# Tuning a minibinder against FliT

Target, the flagellar protein FliT from unclassified Zetaproteobacteria: MNNLSFEQQLKRCQDALDTFNQCIRKRNWARLEVNGNAINREMKQLQLLFAKAPDLDVEMQNRMRYLEIKFRRVQRQLAAQMGAVQEDLVMLERGIRRADTIRATLHG

Starting binder, 66 residues: MKITEEELREEFNREIEEFEKEAKLADDDDRPIAESKIKVLKQFLEAATGLVELRELFEEEEEEEE

Backbone model:
Amino acid sequence: MNNLSFEQQLKRCQDALDTFNQCIRKRNWARLEVNGNAINREMKQLQLLFAKAPDLDVEMQNRMRYLEIKFRRVQRQLAAQMGAVQEDLVMLERGIRRADTIRATLHG
Amino acid sequence: MKITEEELREEFNREIEEFEKEAKLADDDDRPIAESKIKVLKQFLEAATGLVELRELFEEEEEEEE
């Protein structure tokens, strides 16, 4: 438990997300699980700090919005690593299980 | 284009259910990989929804008037 400011904790969350994203690109599942735990821990600390002092200035709000955009981008990259994007090319020849499952959910 | 916490949670939960179904149907060689992917996705979901929840708390209270 660190005695960090909200800004410092937000930076920790950003750094953890950046590390997680690099692990996605390197296909390092062991590090992804470790870094996923780290992101979760840092975000829980951010939530605790917010609960104690919920007044955020505009700069912090903008940094949180930027972090959210990065999270959504990483989410899409994680889905690609799990095979969703790869299956667009392979499905022409084979019928991959993962893409069919995801598309069946979206198309119901 | 601001997703709500509820919408994000629903999106992630659908993805998790799809991978859980995939894990149940997977061969013995694929099942551990699918389960690891589910664990990573759940960890990321908790972080992502936590962030959106914080945004909703400070932005929705201040900006819903617009």

The site is a largely helical surface where target residues F20, M43, F50, M64, F71, L78 and M82 offer nonpolar patches, bordered by polar E33, N37, N40, E68, R72 and Q75. The binder's second helix supplies most of the initial contacts.

Every structure and binding verdict here is computed, not measured. Each mutant is compared with the parent, the best design so far, and all replacements are in the binder.

## 1. L8V and E15Q

L8 grazes target R72 and Q75, while E15 has no steady partner. Is this mutant predicted to be a stronger binder?

Prediction: No, it is weaker. Q15 reaches target A79, but V8 makes no lasting contact and binder A48 leaves target F71. The lost packing may outweigh the gain.

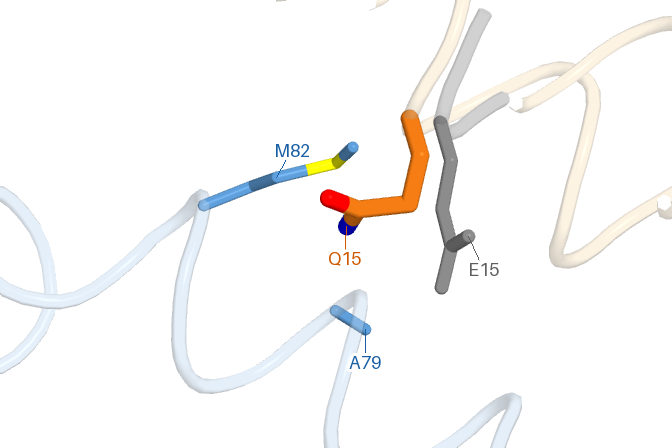
E15Q near target A79 and M82, with the parent overlaid on the new pose (old side chain gray, new orange, target blue). These views use one predicted model apiece and draw its polar contacts as dashes; some don't hold up in repeat predictions, and the text doesn't count them.

## 2. I3L and E15A

I3 brushes target E68 and R72, and E15 is unengaged. Would you keep this mutant or drop it?

Prediction: Drop it; binding suffers. No reliable pose emerges, and such faint original contacts do not explain why.

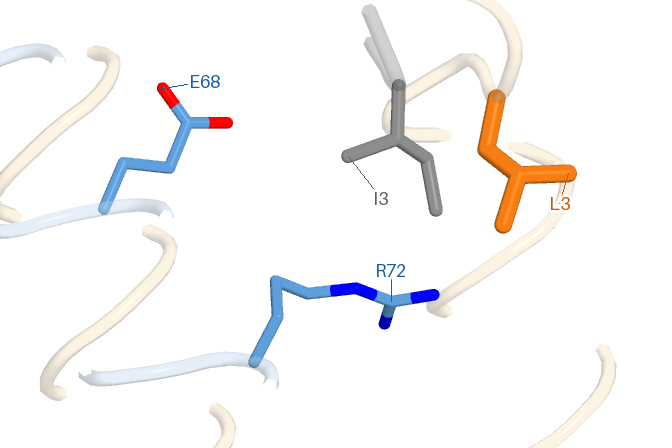
I3L overlaid on the parent's pose, beside target E68 and R72.

## 3. F12W and L57F

F12 rests on target Q75, and L57 on target F50. Are these larger rings expected to strengthen binding?

Prediction: No, binding weakens. W12 hydrogen-bonds to Q75 and reaches target L78, while F57 stays on F50. Losses elsewhere may cancel the benefit: A48 leaves target F71, and E59 loses its salt bridge to target R65.

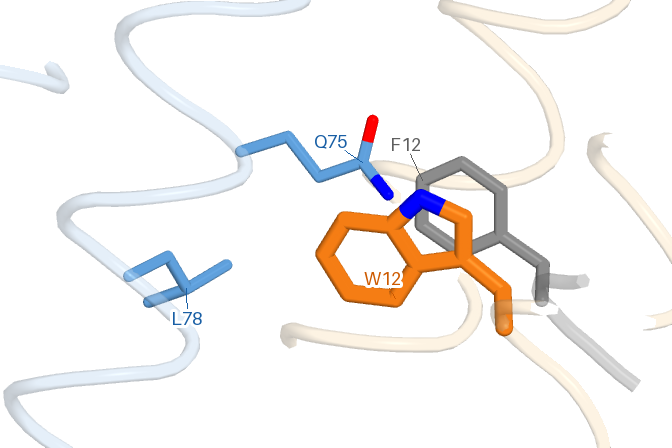
F12W with target Q75 and L78.

## 4. E15Q and E62Y

Neither glutamate holds a steady contact with the target. Would this mutant be expected to bind less well than the parent?

Prediction: Yes, far less well, with no dependable pose. The contacts offer no explanation, and neither replacement can be singled out.

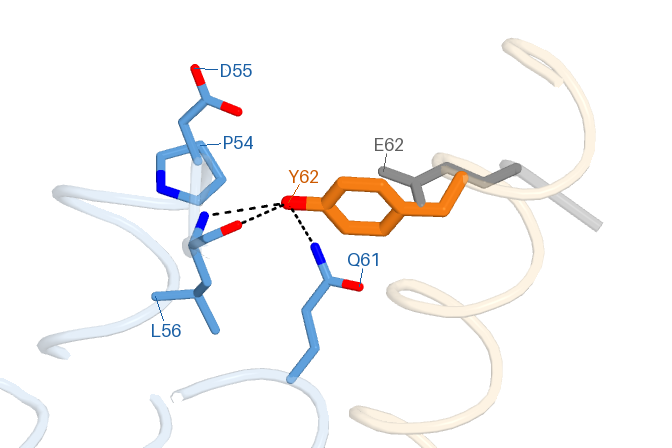
E62Y with target P54, D55, L56 and Q61.

## 5. G50N and F58Y

G50 skims target M43 and Q47. F58 sits against target F50, L56, Q61 and M64. Is this mutant predicted to bind worse?

Prediction: Yes, worse. N50 settles against Q47, and Y58 keeps the same neighbours. A hydroxyl may be unwelcome in that mostly nonpolar patch, though N50 could also be responsible.

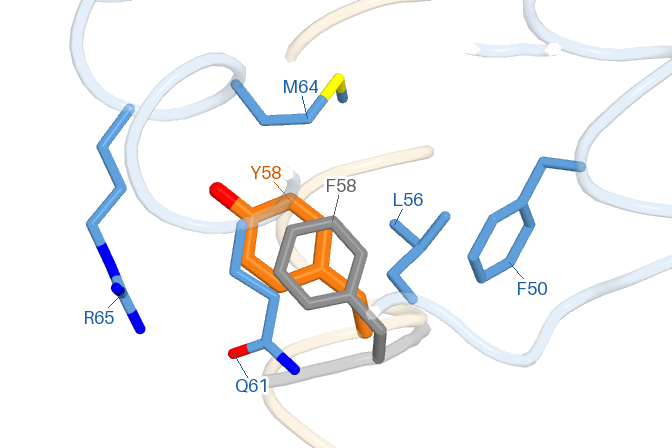
F58Y among target F50, L56, Q61 and M64.

## 6. F12H and E18T

F12 leans on target Q75, and E18 has no regular partner. Does this pair improve predicted binding, or is it a liability?

Prediction: Neither; it is neutral, and the parent stays. H12 only grazes Q75 and T18 remains unengaged, suggesting that F12's contact contributes little here.

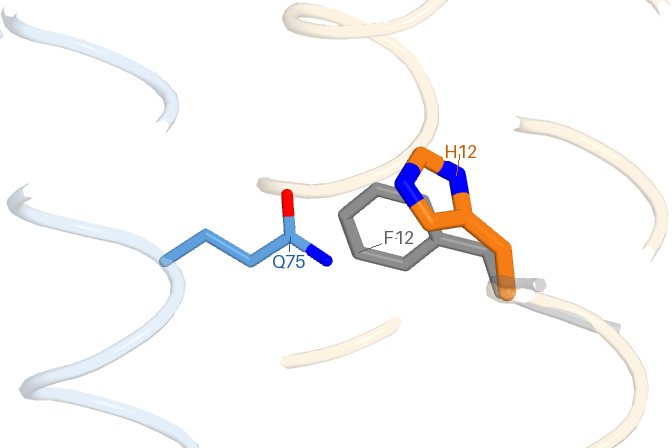
F12H beside target Q75.

## 7. Q43L, G50T and L51F

Q43 lies against target G36 and hydrogen-bonds to N37. G50 skims target M43 and Q47, and L51 nestles among target M43, M64, L67, E68 and F71. Is this mutant predicted to be a stronger binder?

Prediction: Yes, stronger, and it becomes the parent. F51 keeps leucine's neighbours and plausibly fills the pocket better. T50 meets M43 and hydrogen-bonds to target K44. L43 trades the N37 bond for packing on target E33 and a backbone hydrogen bond with target N40. Binder K2 and I3 also gain backbone bonds with target R72 and E68. No replacement can take sole credit.

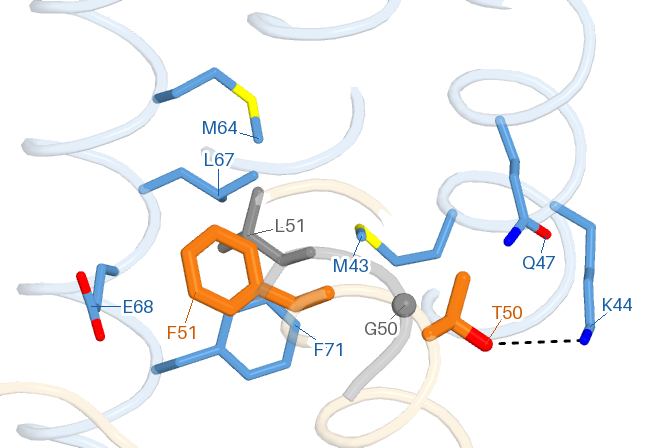
L51F and G50T with target M43, K44, M64, L67 and F71.

## 8. E7Y and L8G

In this parent, E7 forms a salt bridge with target R72 and a hydrogen bond with Q75, which L8 also touches. Would you keep this mutant or drop it?

Prediction: Drop it; binding suffers. Y7 finds no steady partner, G8 hardly reaches Q75, and the pose shifts as K2 and I3 lose their backbone bonds. Removing the charge and introducing a flexible glycine probably loosens this end of the binder.

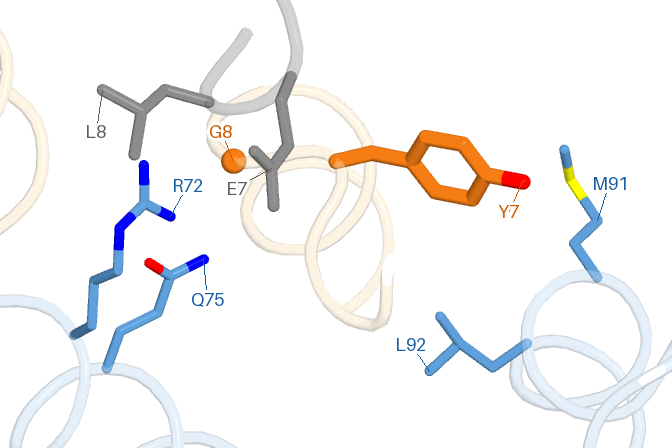
E7Y and L8G with target R72 and Q75.

## 9. I3L, D30E and A48G

I3 now lies against target E68, F71 and R72, with a backbone bond to E68. A48 also touches F71, while D30 is unengaged. Are these replacements expected to strengthen binding?

Prediction: No, binding gets much weaker. L3 disengages, G48 scarcely reaches F71, and E30 finds no partner. Binder K2 and E7 also lose their bonds to R72. Reduced packing around F71 may release the whole N-terminal segment.

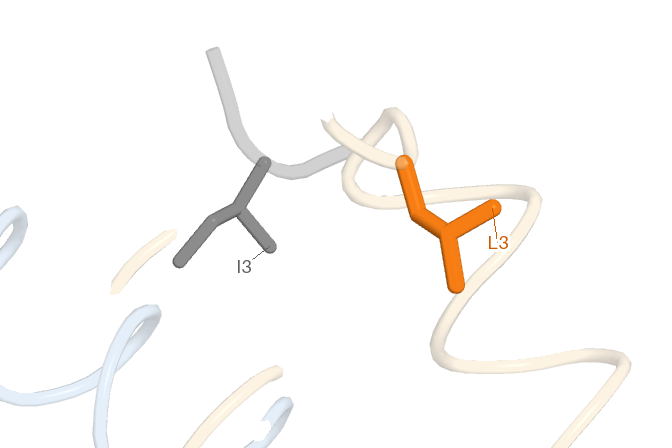
I3L with the parent overlaid on the new pose, and no target residue near enough to draw.

## 10. F12Y and V40H

F12 contacts target Q75 and L78, while V40 tucks against target F20, L32 and E33. Would this mutant be expected to bind less well than the parent?

Prediction: Yes, far less well, and no convincing pose is found. A larger, polar histidine probably fits poorly in valine's nonpolar niche, although Y12 may contribute.

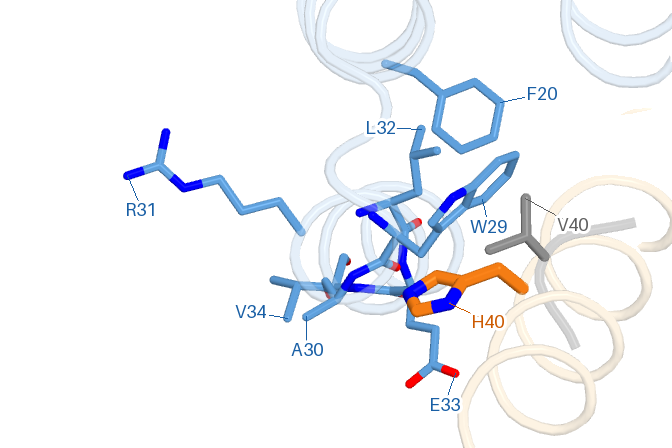
V40H overlaid on the parent's pose, near target F20, L32 and E33.

## 11. E11T and E46T

E11 hydrogen-bonds to target Q75, and E46 rests against target N40. Is this mutant predicted to bind worse?

Prediction: No, about equally, so the parent is retained. The threonines preserve both interactions, suggesting that neither position needs a negative charge.

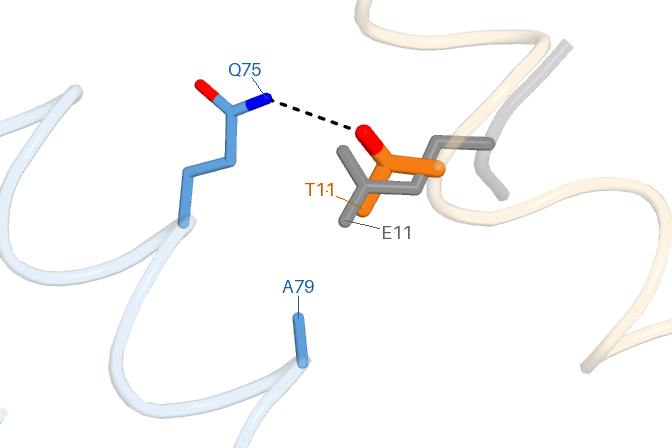
E11T with target Q75 and A79.

## 12. F44M, E46R and E53K

F44 is surrounded by target F20, F71, V74, Q75 and L78. E46 touches target N40, and E53 hydrogen-bonds to target Q47. Do these replacements improve predicted binding, or are they a liability?

Prediction: They are a severe liability, leaving no reliable pose. Flexible methionine may fail to fill the ring's pocket, and the two charge reversals could add to the cost.

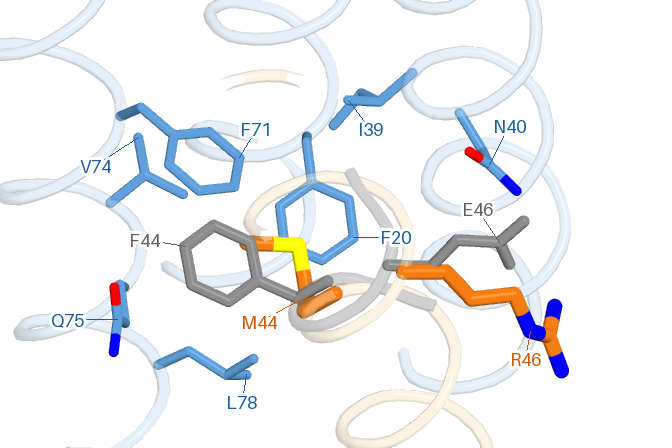
F44M and E46R with target F20, N40, F71, V74 and L78.

## 13. E22L and L43Q

E22 grazes target L89. L43 lies along target E33, G36 and N37, with a backbone bond to N40. Is this mutant predicted to be a stronger binder?

Prediction: Yes, stronger, and both replacements carry forward. L22 meets target T105 and L106, binder E18 reaches target V85 and L89, and Q43 recovers its hydrogen bond to N37. Leucine probably suits this nonpolar stretch better than glutamate, but its effect is not separated from Q43's.

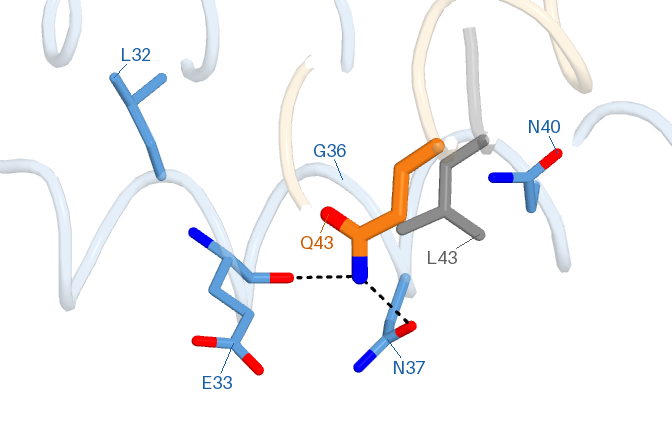
L43Q with target E33, G36, N37 and N40.

## 14. F58M and E62Y

F58 contacts target F6, F50, L56 and M64, while E62 hydrogen-bonds to target Q61. Would you keep this mutant or drop it?

Prediction: Keep it as the new parent; binding improves. M58 retains the ring's neighbours, and Y62 lies against L56 and Q61. A pliable methionine may leave room for tyrosine to extend the packing. E62Y also appears in mutant 4, so its value may depend on its companions.

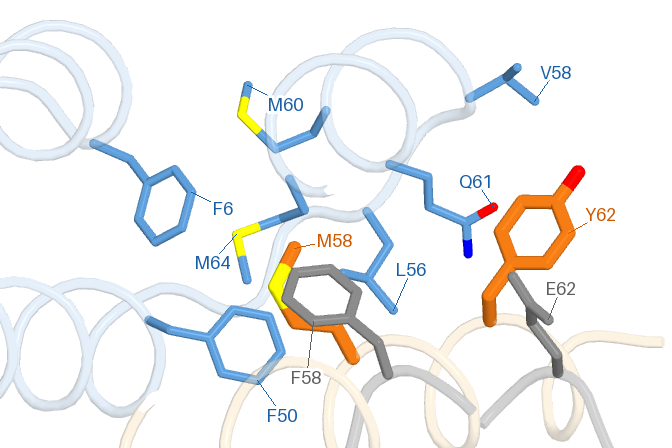
F58M and E62Y with target F6, F50, L56, Q61 and M64.

## 15. M1K and F51N

M1 brushes target E68 and R72. F51 occupies the pocket formed by target M43, M64, L67, E68 and F71. Is this pair expected to strengthen binding?

Prediction: No, binding gets far weaker, with no trustworthy pose. Small, polar asparagine is the likelier cause, since it would leave a largely hydrophobic pocket underfilled.

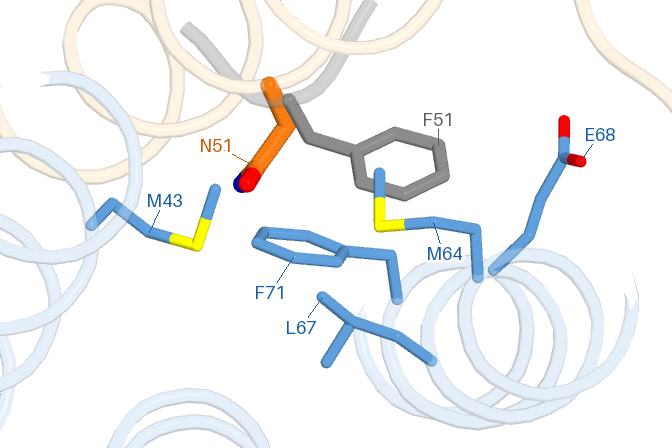
F51N overlaid on the parent's pose, among target M43, M64, L67 and F71.

## 16. M1E, I3V and F51M

M1 grazes target E68 and R72, I3 sits against both and F71, and F51 reaches across its pocket to target M64. Would this mutant be expected to bind less well than the parent?

Prediction: Yes, less well. M51 stays in the pocket but misses M64. E1 and V3 hold no steady contacts, and binder K2 and E7 lose their bonds to R72. Looser packing at both places may be responsible.

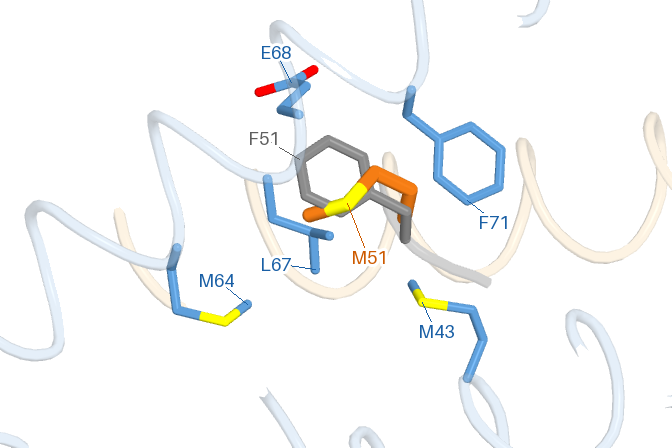
F51M with target M43, M64, L67, E68 and F71.

## 17. I3L and F51L

I3 and F51 both touch target E68 and F71, with I3 also against R72 and F51 against M43, M64 and L67. Is the double-leucine mutant predicted to bind worse?

Prediction: Yes, worse. L3 keeps the backbone bond to E68 but loses F71, and L51 loses M64. Side-chain shape appears to matter here as well as hydrophobicity.

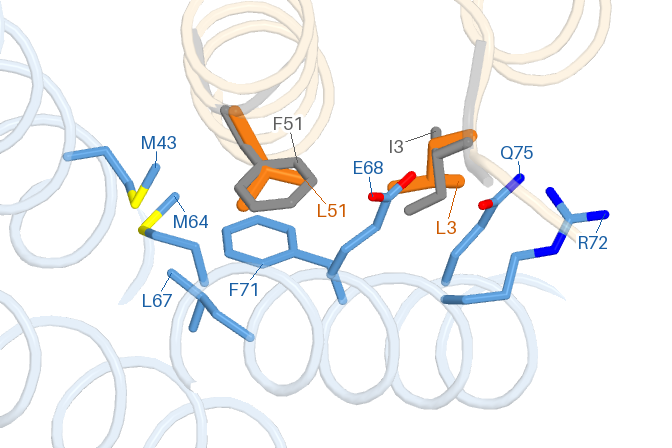
F51L and I3L with target M64, E68, F71 and R72.

## 18. L41F and E53S

L41 rests on target M82, and E53 only skims target Q47. Does this pair improve predicted binding, or is it a liability?

Prediction: It is a liability. F41 adds target L78 and S53 still skims Q47, but K2 loses its packing on target E68 and E7 its bond to target Q75. The bulkier ring may nudge the binder, though the contacts leave the cause unclear.

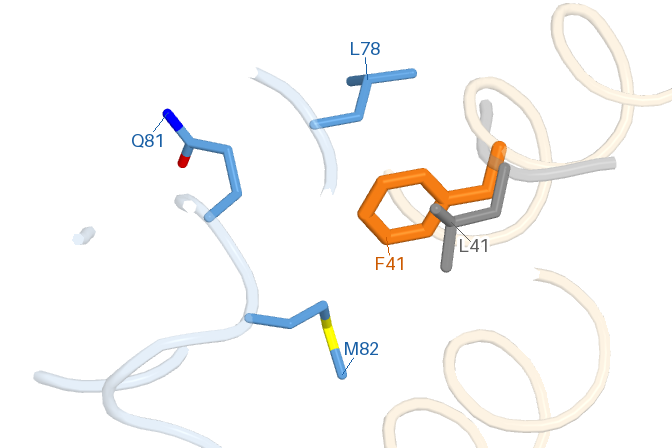
L41F with target L78, Q81 and M82.

## 19. K37I and Q43L

K37 leans on target W29. Q43 touches target G36 and hydrogen-bonds with N37, N40 and the backbone of E33. Is this mutant predicted to be a stronger binder?

Prediction: Yes, stronger, and it replaces the parent. I37 spans target W29, M82 and V85, while binder F19 gains target Q86 and L89. L43 lies along E33, G36 and N37, keeping the backbone bond to N40. Position 43 has changed in both directions in improved mutants, so isoleucine's fit to the nonpolar patch is the likelier source of the gain.

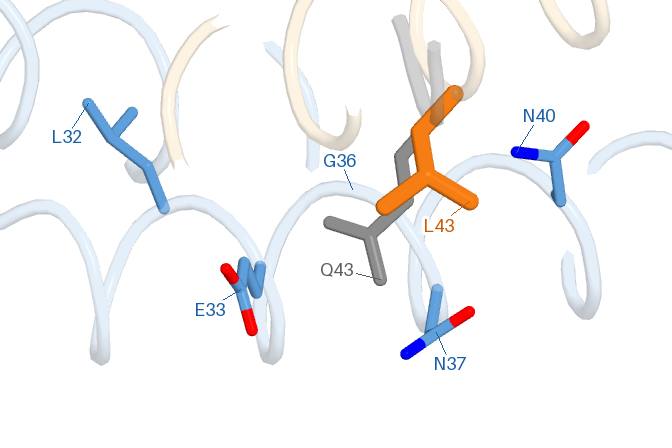
Q43L with target E33, G36, N37 and N40.

## What this target wants from a binder

Mutant 19 is the best design, predicted to bind far better than the start. It carries E22L, K37I, Q43L, G50T, L51F, F58M and E62Y.

Final binder: MKITEEELREEFNREIEEFEKLAKLADDDDRPIAESIIKVLKLFLEAATTFVELRELMEEEYEEEE

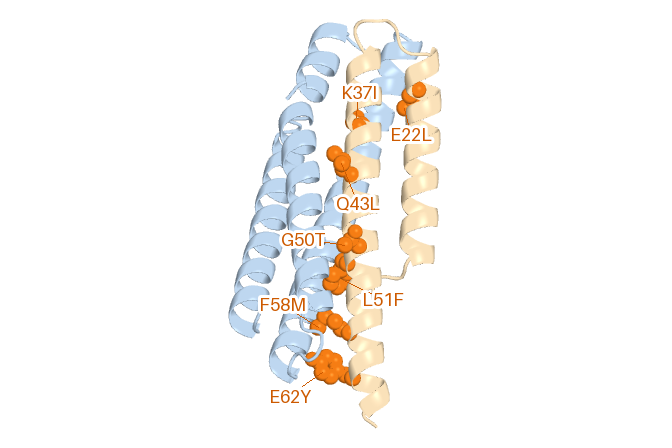
The final complex, with the target pale blue, the binder pale orange and the changed side chains as orange spheres.

Because replacements always come in groups, preferences at single positions are inferences. The predictions favor a nonpolar stripe along the binder's second helix: I37 against target W29 and M82, compact V40 against target F20 and L32, and aromatic F44 and F51 in pockets that share target F71. L54 and M58 continue the stripe over target F50 and M64, with Y62 at its edge. On the first helix, F19 and L22 cover target L89.

The predictions also favor preserving I3 and the bonds from K2 and E7 to target R72. Binder position 43 accepts leucine or glutamine, and threonine is tolerated at 11 and 46 and belongs to an improved mutant at 50.

They argue against polar side chains at binder positions 40 and 51, giving up the rings at 44 and 51, and glycine at 8 or 48. Extra bulk at 12, 41 or 57 brings no predicted gain in these mutants, where new contacts come with losses elsewhere.